# Side-chain swaps in a minibinder against a Solimonas pyridoxamine 5'-phosphate oxidase putative domain-containing protein

Target sequence: MGEAAVTLSAAQAAFIEGPRSIYATSCDARFRPSLARLLGCIVADDRRQLILLAHPLQADRLLHDVEQSGVLAVVFNAPETHQTLQLKGTGRRLAAPPADAEALVQRHLDAFVAALGPRGFTPELVHAVIRGSPEPAVAIGFRPQTLFEQTPGPQAGQRIAGNAP

Starting binder, 72 residues: MYLIEGFGIIDFFDDNYIVIVSYLTDENFEEPEFIIKAKDVSPSEALKLAKEKFKDFFDEYILEELDKILDN

Structure prediction before any mutation:
């Protein structure tokens, strides 16, 4: 029996597409994890799929593991509140990123810098560290199958949608 | 000056939790991850185990901010 994809609520999609720290993990055949910060996320119109944007060098191990295992877990964290949503499901590296991928990456980075507010950090520093080298982003198609509340606190780890992947 | 700009606990495959702390300083950005191998451990228990690693890694200023996040 296969696991069905979860349909994200409008509120969940808005949170995911907002200015979030995005962390993705996959694993190899020996279940050794790989991890990378992502550069952006688009929720598809049906709210059942995501397109994740990744740096091809920084996410090299993650991309390899996704291609081999299809296993993917993604966490979205709001830097101002530390509200955190985790999605588990299946991922696939896409042959080509969306045509507007670089604009989406830039929009994500600009929004993230703005969300940090006037904390004294320069936008140049944040962009250089988080964006890294200018290689064009690559895309991962992702079908979430379970959602978890991971905001630190008493409800952390609670499944909020779907069954175990 | 510092800011914890990201915090994550990932319930990962094969009885692992990955705890990520992303923080900014005046000159740097750090994103350490802490792998917690603990079968049948809740996220709260994984966080306790991670706190032992936090003490070995972070300066007291960052530990104080992490405590606020964890006690929210």
């Amino acid at each position: 029996m296969g696991e069905a994809a979860v349909t994200l609520s409008a509120a969940q999609a808005a949170f995911i597409e907002g200015p979030r720290s995005i962390y993705a993990t996959s694993c190899d055949a020996r279940f050794r994890p790989s991890l990378a910060r992502l550069l952006g996320c688009i929720v598809a119109d049906d709210r059942r799929q995501l397109i994740l944007l990744a740096h091809p060098l920084q996410a090299d191990r993650l991309l390899h593991d996704v291609e081999q295992s299809g296993v993917l877990a993604v966490v979205f964290n709001a830097p101002e509140t530390h509200q955190t949503l985790q999605l588990k499901g299946t991922g696939r590296r896409l042959a080509a990123p969306p045509a507007d991928a670089e604009a989406l990456v830039q929009r994500h980075l600009d929004a993230f810098v703005a969300a940090l507010g006037p904390r004294g950090f320069t936008p140049e520093l944040v962009h250089a560290v988080i964006r890294g080298s200018p290689e064009p982003a690559v895309a991962i198609g992702f079908r979430p199958q379970t959602l978890f509340e991971q905001t630190p606190g008493p409800q952390a780890g609670q499944r909020i949608a779907g069954n175990a992947p | 000056m510092y800011l914890i700009e990201g915090f994550g606990i990932i319930d990962f495959f094969d009885d692992n939790y990955i705890v990520i702390v992303s923080y900014l300083t005046d000159e740097n950005f750090e994103e350490p991850e802490f792998i917690i191998k603990a079968k049948d451990v809740s996220p709260s228990e994984a966080l306790k185990l991670a706190k032992e690693k936090f003490k070995d890694f972070f300066d007291e200023y960052i530990l104080e901010e992490l405590d606020k996040i964890l006690d929210n």

The target is a pyridoxamine 5'-phosphate oxidase putative domain-containing protein from Solimonas, and the sequence may be just one domain of it. The site centres on target strands carrying S21, Y23, T25, L35, R37, V75, N77, Q86 and K88. Around them lie target helix and loop residues from F112 to I130, a loop with H82, and another running from Q150 to G157. The binder meets this surface mainly with its first two strands, helped by loops and two helices.

All structures and outcomes here are computed, with each effect inferred by comparing modelled interfaces rather than measured. Every swap is in the binder, and each step is made on the running best and compared with it.

## Step 1: L3E/S22N

L3E/S22N gives a large predicted loss. In the starting binder, L3 on the first strand rests against the target's L116, R119 and F121, while S22 on the second strand hydrogen-bonds to target Y23. The variant cannot be placed reliably, so there are no new contacts to read. Putting a charge against leucine and phenylalanine is plausibly costly, but either swap could be responsible.

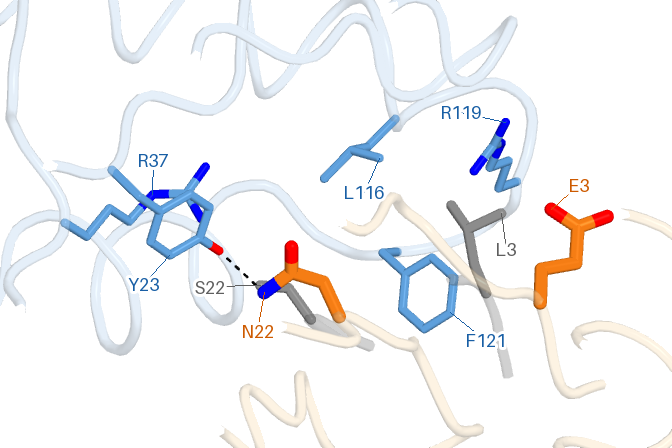
L3E/S22N with target Y23, R37, L116, R119 and F121; old side chains are gray, new ones orange and target residues blue. These views use one predicted model apiece and draw its polar contacts as dashes; the text goes by what most predictions agree on, which may be fewer bonds.

## Step 2: F29L

With F29L, predicted binding is improved. The binder's loop residue F29 touches target V129 and I130, whereas leucine touches only V129. Elsewhere, binder E31 trades its salt bridge with target R37 for a hydrogen bond to target Y23, S22 gains a hydrogen bond to target R37, and I9 meets target Q150. A smaller hydrophobe may let the neighbouring strands settle better. F29L joins the running best.

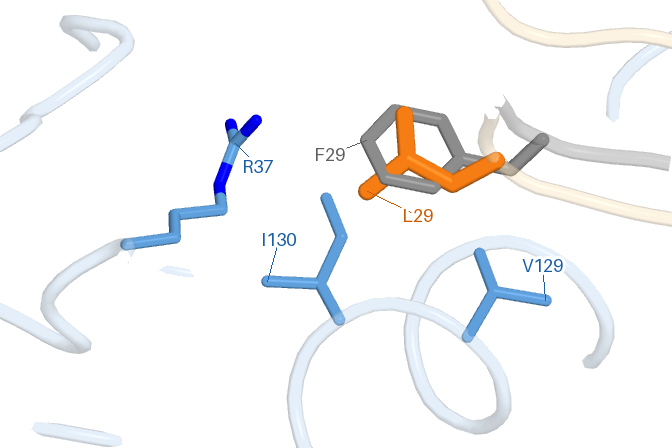
F29L beside target R37, V129 and I130.

## Step 3: G6S

The G6S variant is predicted to bind more tightly. Binder G6, in the first strand, only grazes target S21 and N77, while serine sits against N77. Binder D11 gains a hydrogen bond to target T25, the backbone bond to target Q86 shifts from D11 to I10, and F7 loses its contacts with target N77 and P152. Serine probably fills a small polar space, and it generally suits a strand better than glycine. G6S is kept.

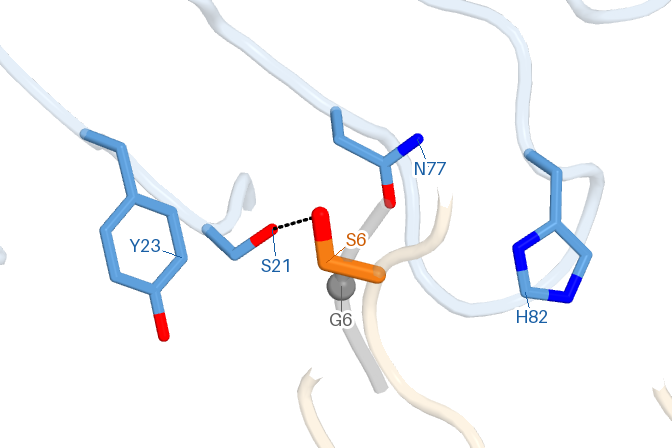
G6S with target S21, Y23, N77 and H82.

## Step 4: S22T

S22T reduces predicted binding. Binder S22 both touches and hydrogen-bonds to target Y23; threonine keeps the touch but loses the bond. Its extra methyl may turn the hydroxyl away from its partner, which would explain why such a conservative swap has a cost. Serine stays.

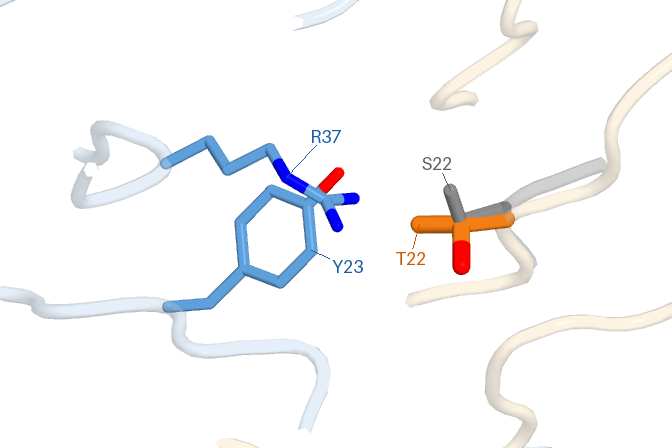
S22T near target Y23 and R37.

## Step 5: S44A/N72D

Predicted binding is essentially unchanged by S44A/N72D. In the binder's first helix, S44 skims target G153, and alanine is similarly peripheral to target G153, P154 and A156. The binder's last residue makes no persistent target contact as either asparagine or aspartate. Binder Y2 picks up a backbone hydrogen bond to target R119, without evident benefit. Neither swap is carried forward.

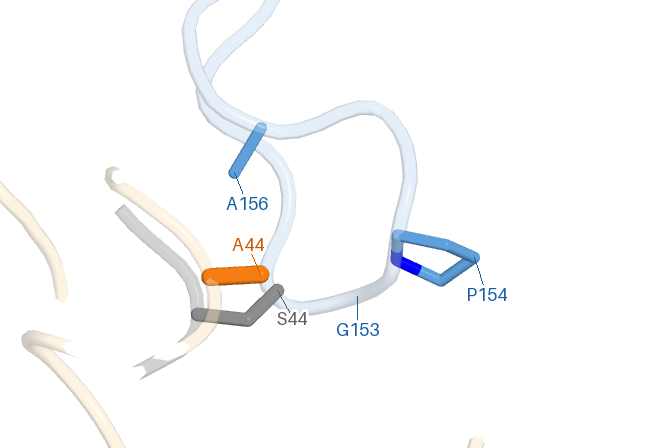
S44A alongside target G153, P154 and A156.

## Step 6: I4H

I4H is predicted to bind much more weakly. Binder I4, in the first strand, lies against target H82, and the histidine variant has no dependable modelled placement. Replacing a branched, strand-favouring hydrophobe with a polar ring could upset either that contact or the strand itself. The swap is dropped.

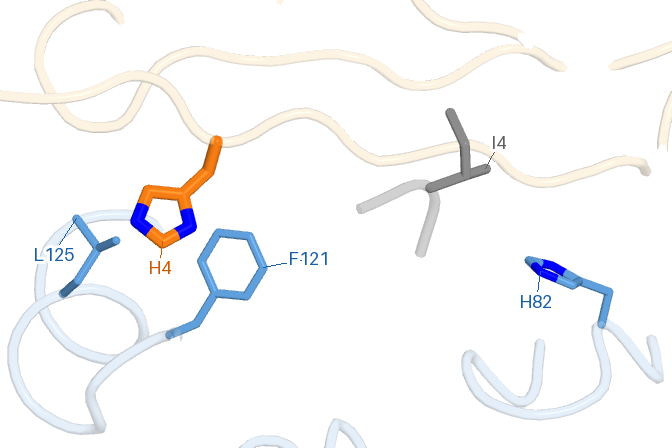
I4H laid onto the earlier design's pose, with target H82, F121 and L125.

## Step 7: I69Q

A large predicted loss follows from I69Q. From the binder's second helix, I69 nestles against target H82 and P152. Glutamine gives up both packing contacts and makes only a backbone hydrogen bond to H82, while binder S22 stops packing against target Y23. These two rings seem to prefer a nonpolar neighbour, so isoleucine is retained.

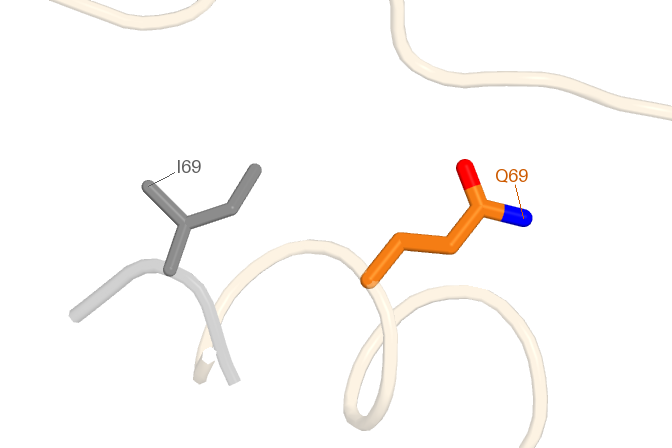
I69Q with the old binder laid onto the new pose; no target residue is near enough to be drawn.

## Step 8: I4L/I69A

For I4L/I69A, predicted binding is reduced. Binder L4 still touches target H82, A69 still reaches target H82 and P152, and F7 regains contact with target P152. The contacts therefore don't explain the result. Alanine buries less surface and leucine favours strands less than isoleucine does, but the two effects can't be separated. Both isoleucines stay.

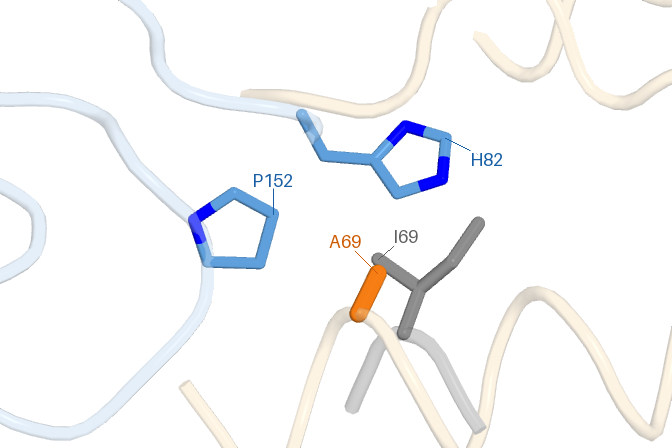
I69A next to target H82 and P152.

## Step 9: F7S

With F7S, the binder is predicted to bind far more weakly. In the running best, first-strand F7 only brushes target H82 and P152, yet the serine variant yields no trustworthy complex. Such slight contact doesn't account for the effect; the ring may instead support the binder's own fold. F7 is left in place.

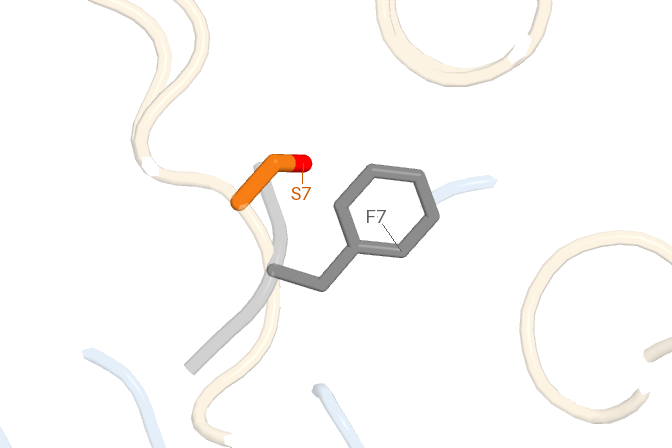
F7S in close-up, with no target residue close enough to be drawn.

## Step 10: G8Q/S44Q

G8Q/S44Q produces a large predicted gain. Binder G8, in the first strand, has no lasting target contact, whereas glutamine hydrogen-bonds to target S21 and lies along V75 and N77. Binder Q44 reaches from the first helix to touch target G153 and hydrogen-bond to its backbone. In both places, a longer side chain with an amide tip appears to bridge a gap, though neither swap can take the credit alone.

The binder's N-terminal end also shifts. L3 meets target G120, I4 makes a backbone hydrogen bond to target R119, and E5 meets target F121. In exchange, M1 leaves target F121, L3 leaves target L116, and I10 loses its backbone bond to target Q86. Both swaps enter the running best.

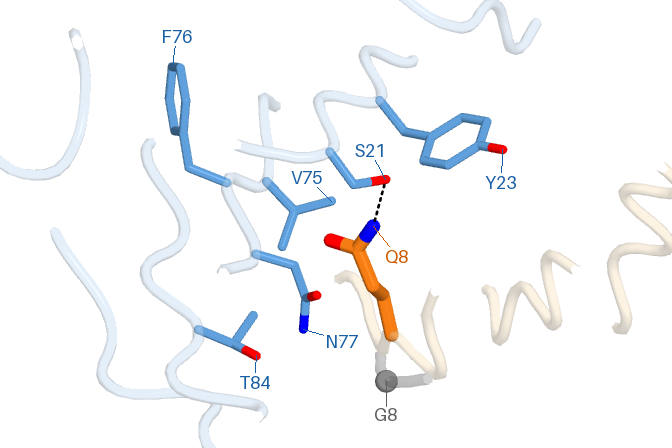
G8Q among target S21, Y23, V75, F76, N77 and T84.

## Step 11: I9V/L47Y

The I9V/L47Y variant is predicted to bind more weakly. Binder I9 packs against target Q150, while valine makes a backbone hydrogen bond to it instead. In the binder's first helix, L47 touches target P152; tyrosine keeps this, adds target A156 and bonds to the backbone of Q150. Binder E5 and Q8 also gain bonds to target N77.

However, the three N-terminal contacts gained in step 10 disappear. The extra hydrogen bonds may come at the price of a poorer overall fit. Neither swap is kept.

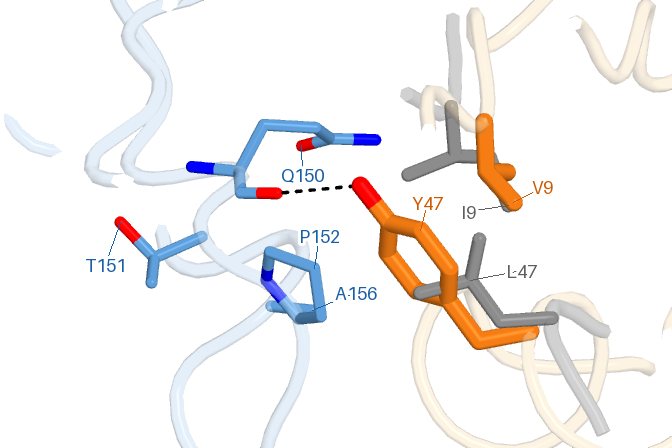
L47Y and I9V with target Q150, T151, P152 and A156.

## Step 12: E5R

Predicted binding falls sharply with E5R. Binder E5 forms a salt bridge with target R37, hydrogen-bonds to target S21 and touches target F112 and F121. Of these, arginine keeps only F121. It lies against target R119 and bonds to its backbone, bringing two positive charges together. Binder E31 now pairs with target R37, evidently without compensating. A site flanked by two arginines likely needs the acid, and E5 stays.

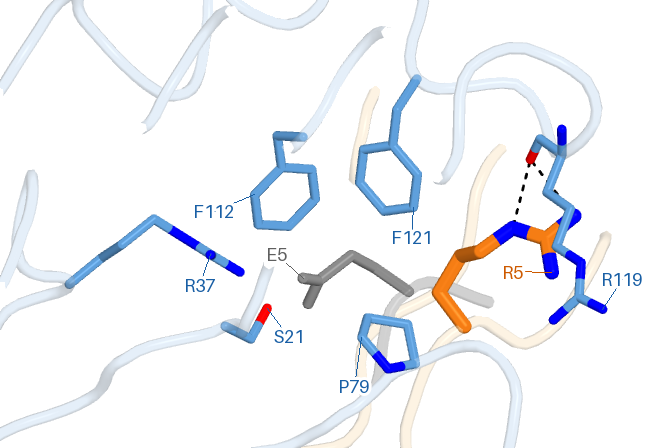
E5R with target S21, R37, P79, F112, R119 and F121.

## Step 13: F12T

F12T leaves predicted binding about where it was. The binder's first-strand F12 spreads over target T25, S26, C27 and P33. Threonine touches only T25 but preserves the backbone hydrogen bond to target K88. Binder S6, Q8 and F13 each lose a contact too. The ring's broad footprint thus seems dispensable, perhaps because threonine supports the strand well. The running best keeps F12.

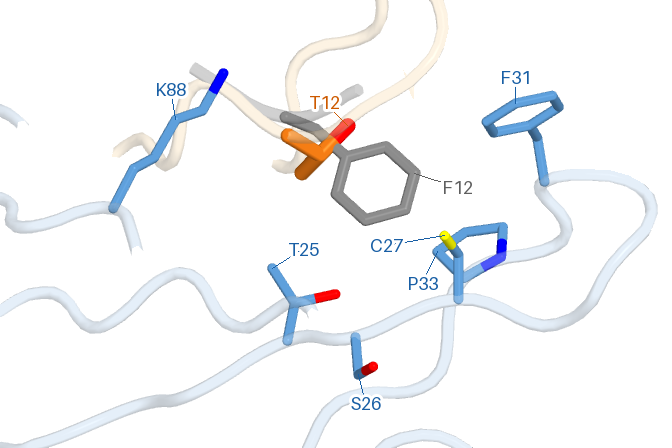
F12T against target T25, S26, C27, F31, P33 and K88.

## Step 14: D14Y/E27L

D14Y/E27L brings a large predicted loss. Both positions are in binder loops. Residue 14 touches target F31 as either aspartate or tyrosine, and residue 27 goes from grazing target V129 to grazing L125 and V129. The N-terminal contacts from step 10 are lost again. Local contacts offer little explanation, although removing two acids could alter the loops or weaken attraction to this arginine- and lysine-bearing site. The pair is discarded.

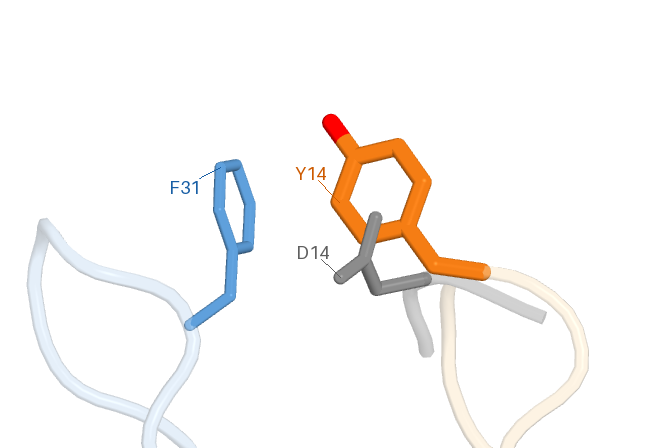
D14Y beside target F31.

## Step 15: I10Y

Predicted binding is greatly reduced by I10Y. Binder I10 sits on target T25 and V75, and tyrosine touches the same two residues. Further along the strand, the step 10 contacts with target R119, G120 and F121 vanish. One reading is that the bigger ring finds no extra room and displaces the strand. Isoleucine remains.

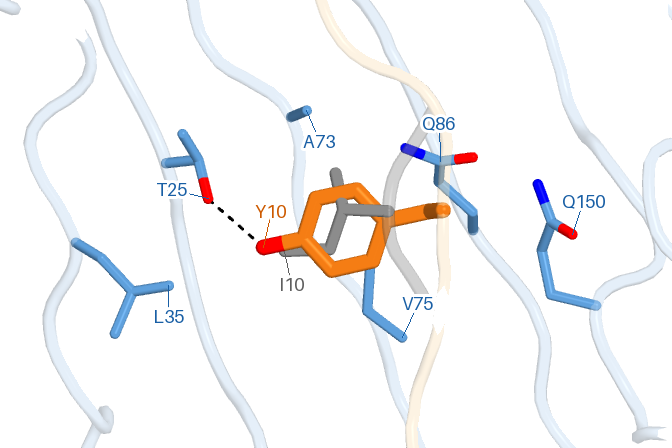
I10Y with target T25, L35, A73, V75, Q86 and Q150.

## Step 16: F12Y/E31T

The F12Y/E31T variant is predicted to bind much more weakly. Binder Y12 loses the phenylalanine's packing and its backbone bond to target K88, which it now scarcely reaches. In the binder's loop, T31 still touches target Y23 but lacks glutamate's hydrogen bond to it. The same three N-terminal contacts go as well. Since threonine is tolerated at position 12, lost ring packing alone is an unlikely cause; crowding by tyrosine or the missing hydrogen bonds may matter more. Neither swap is adopted.

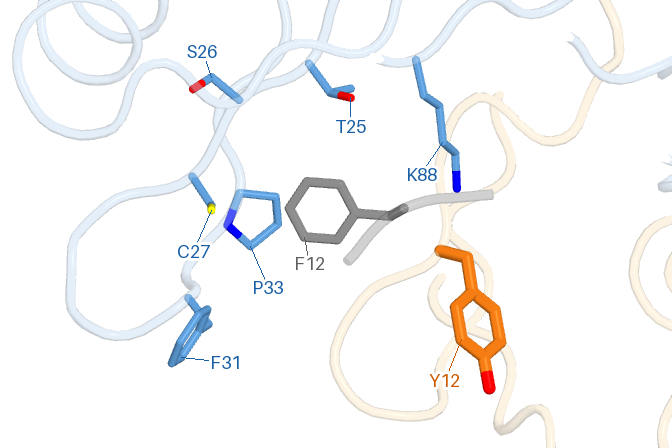
F12Y with target T25, S26, C27, F31, P33 and K88.

## Step 17: Q8W

Q8W causes a large drop in predicted binding. Tryptophan keeps the binder's contacts with target V75 and N77 and adds Y23 and T84, but it loses glutamine's hydrogen bond to target S21. Once more, the N-terminal contacts from step 10 give way. This partly polar space seems better suited to a slim, flexible amide than to a rigid double ring, so Q8 stays.

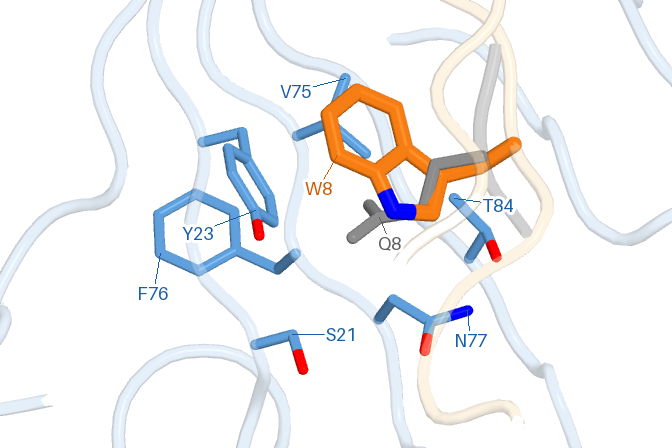
Q8W among target S21, Y23, V75, F76, N77 and T84.

## Step 18: I9D

I9D results in a large predicted loss. Binder I9 rests against target Q150, while the aspartate variant cannot be positioned with any confidence. Aspartate is a poor strand former and costly to bury, and either property could be the cause. The swap is not kept.

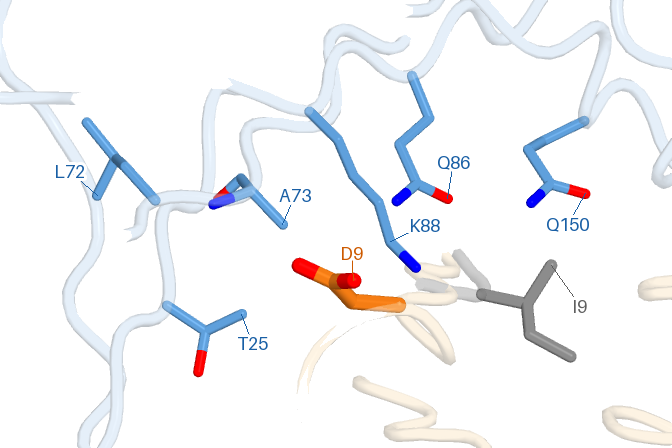
I9D laid onto the earlier design's pose, with target T25, L72, A73, Q86, K88 and Q150.

## The overall best: G6S/G8Q/F29L/S44Q

The best design is the one from step 10. It has a confidently modelled interface and is predicted to bind much more tightly than the starting binder.

Final sequence: MYLIESFQIIDFFDDNYIVIVSYLTDENLEEPEFIIKAKDVSPQEALKLAKEKFKDFFDEYILEELDKILDN

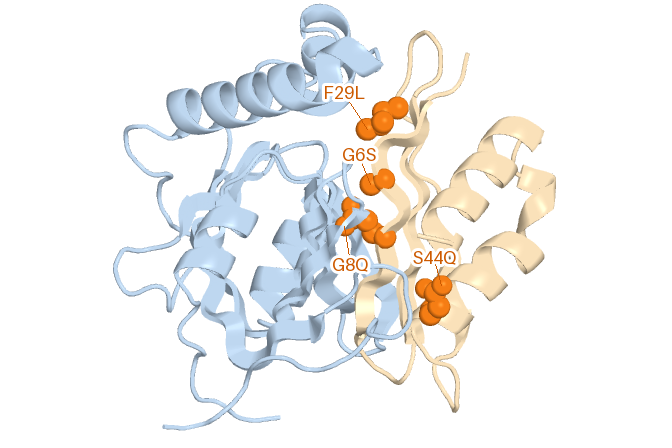
The whole final complex, with the target pale blue, the binder pale orange and side chains that differ from the start as orange spheres.

## What this target wants from a binder

The predictions favor a closely fitted first strand. Its backbone bonds to target R119 at one end and to Q86 and K88 at the other, where binder D11 also forms a salt bridge. Along it, they favor an acid at binder position 5 for target R37, serine at 6 and glutamine at 8 near target S21 and N77, and isoleucine at 4, 9 and 10. Binder F7 is worth keeping despite its slight contact, and L3 probably is too, whereas position 12 accepts phenylalanine or threonine.

Beyond that strand, the predictions favor serine at binder position 22 for target Y23, leucine over phenylalanine at 29, and isoleucine at 69 against target H82 and P152. Binder Q44 reaches target G153, though its benefit is seen only together with Q8. Binder F13, I18 and I20 supply further hydrophobic contact but are untested.

The changes to avoid, on these predictions, are a positive charge at binder position 5, bulky aromatics at 8 or 10, and polar replacements at 4, 7, 9 or 69. Extra local contacts are a poor guide here, since several variants that add them lose contacts at the strand's N-terminal end and are predicted to bind more weakly.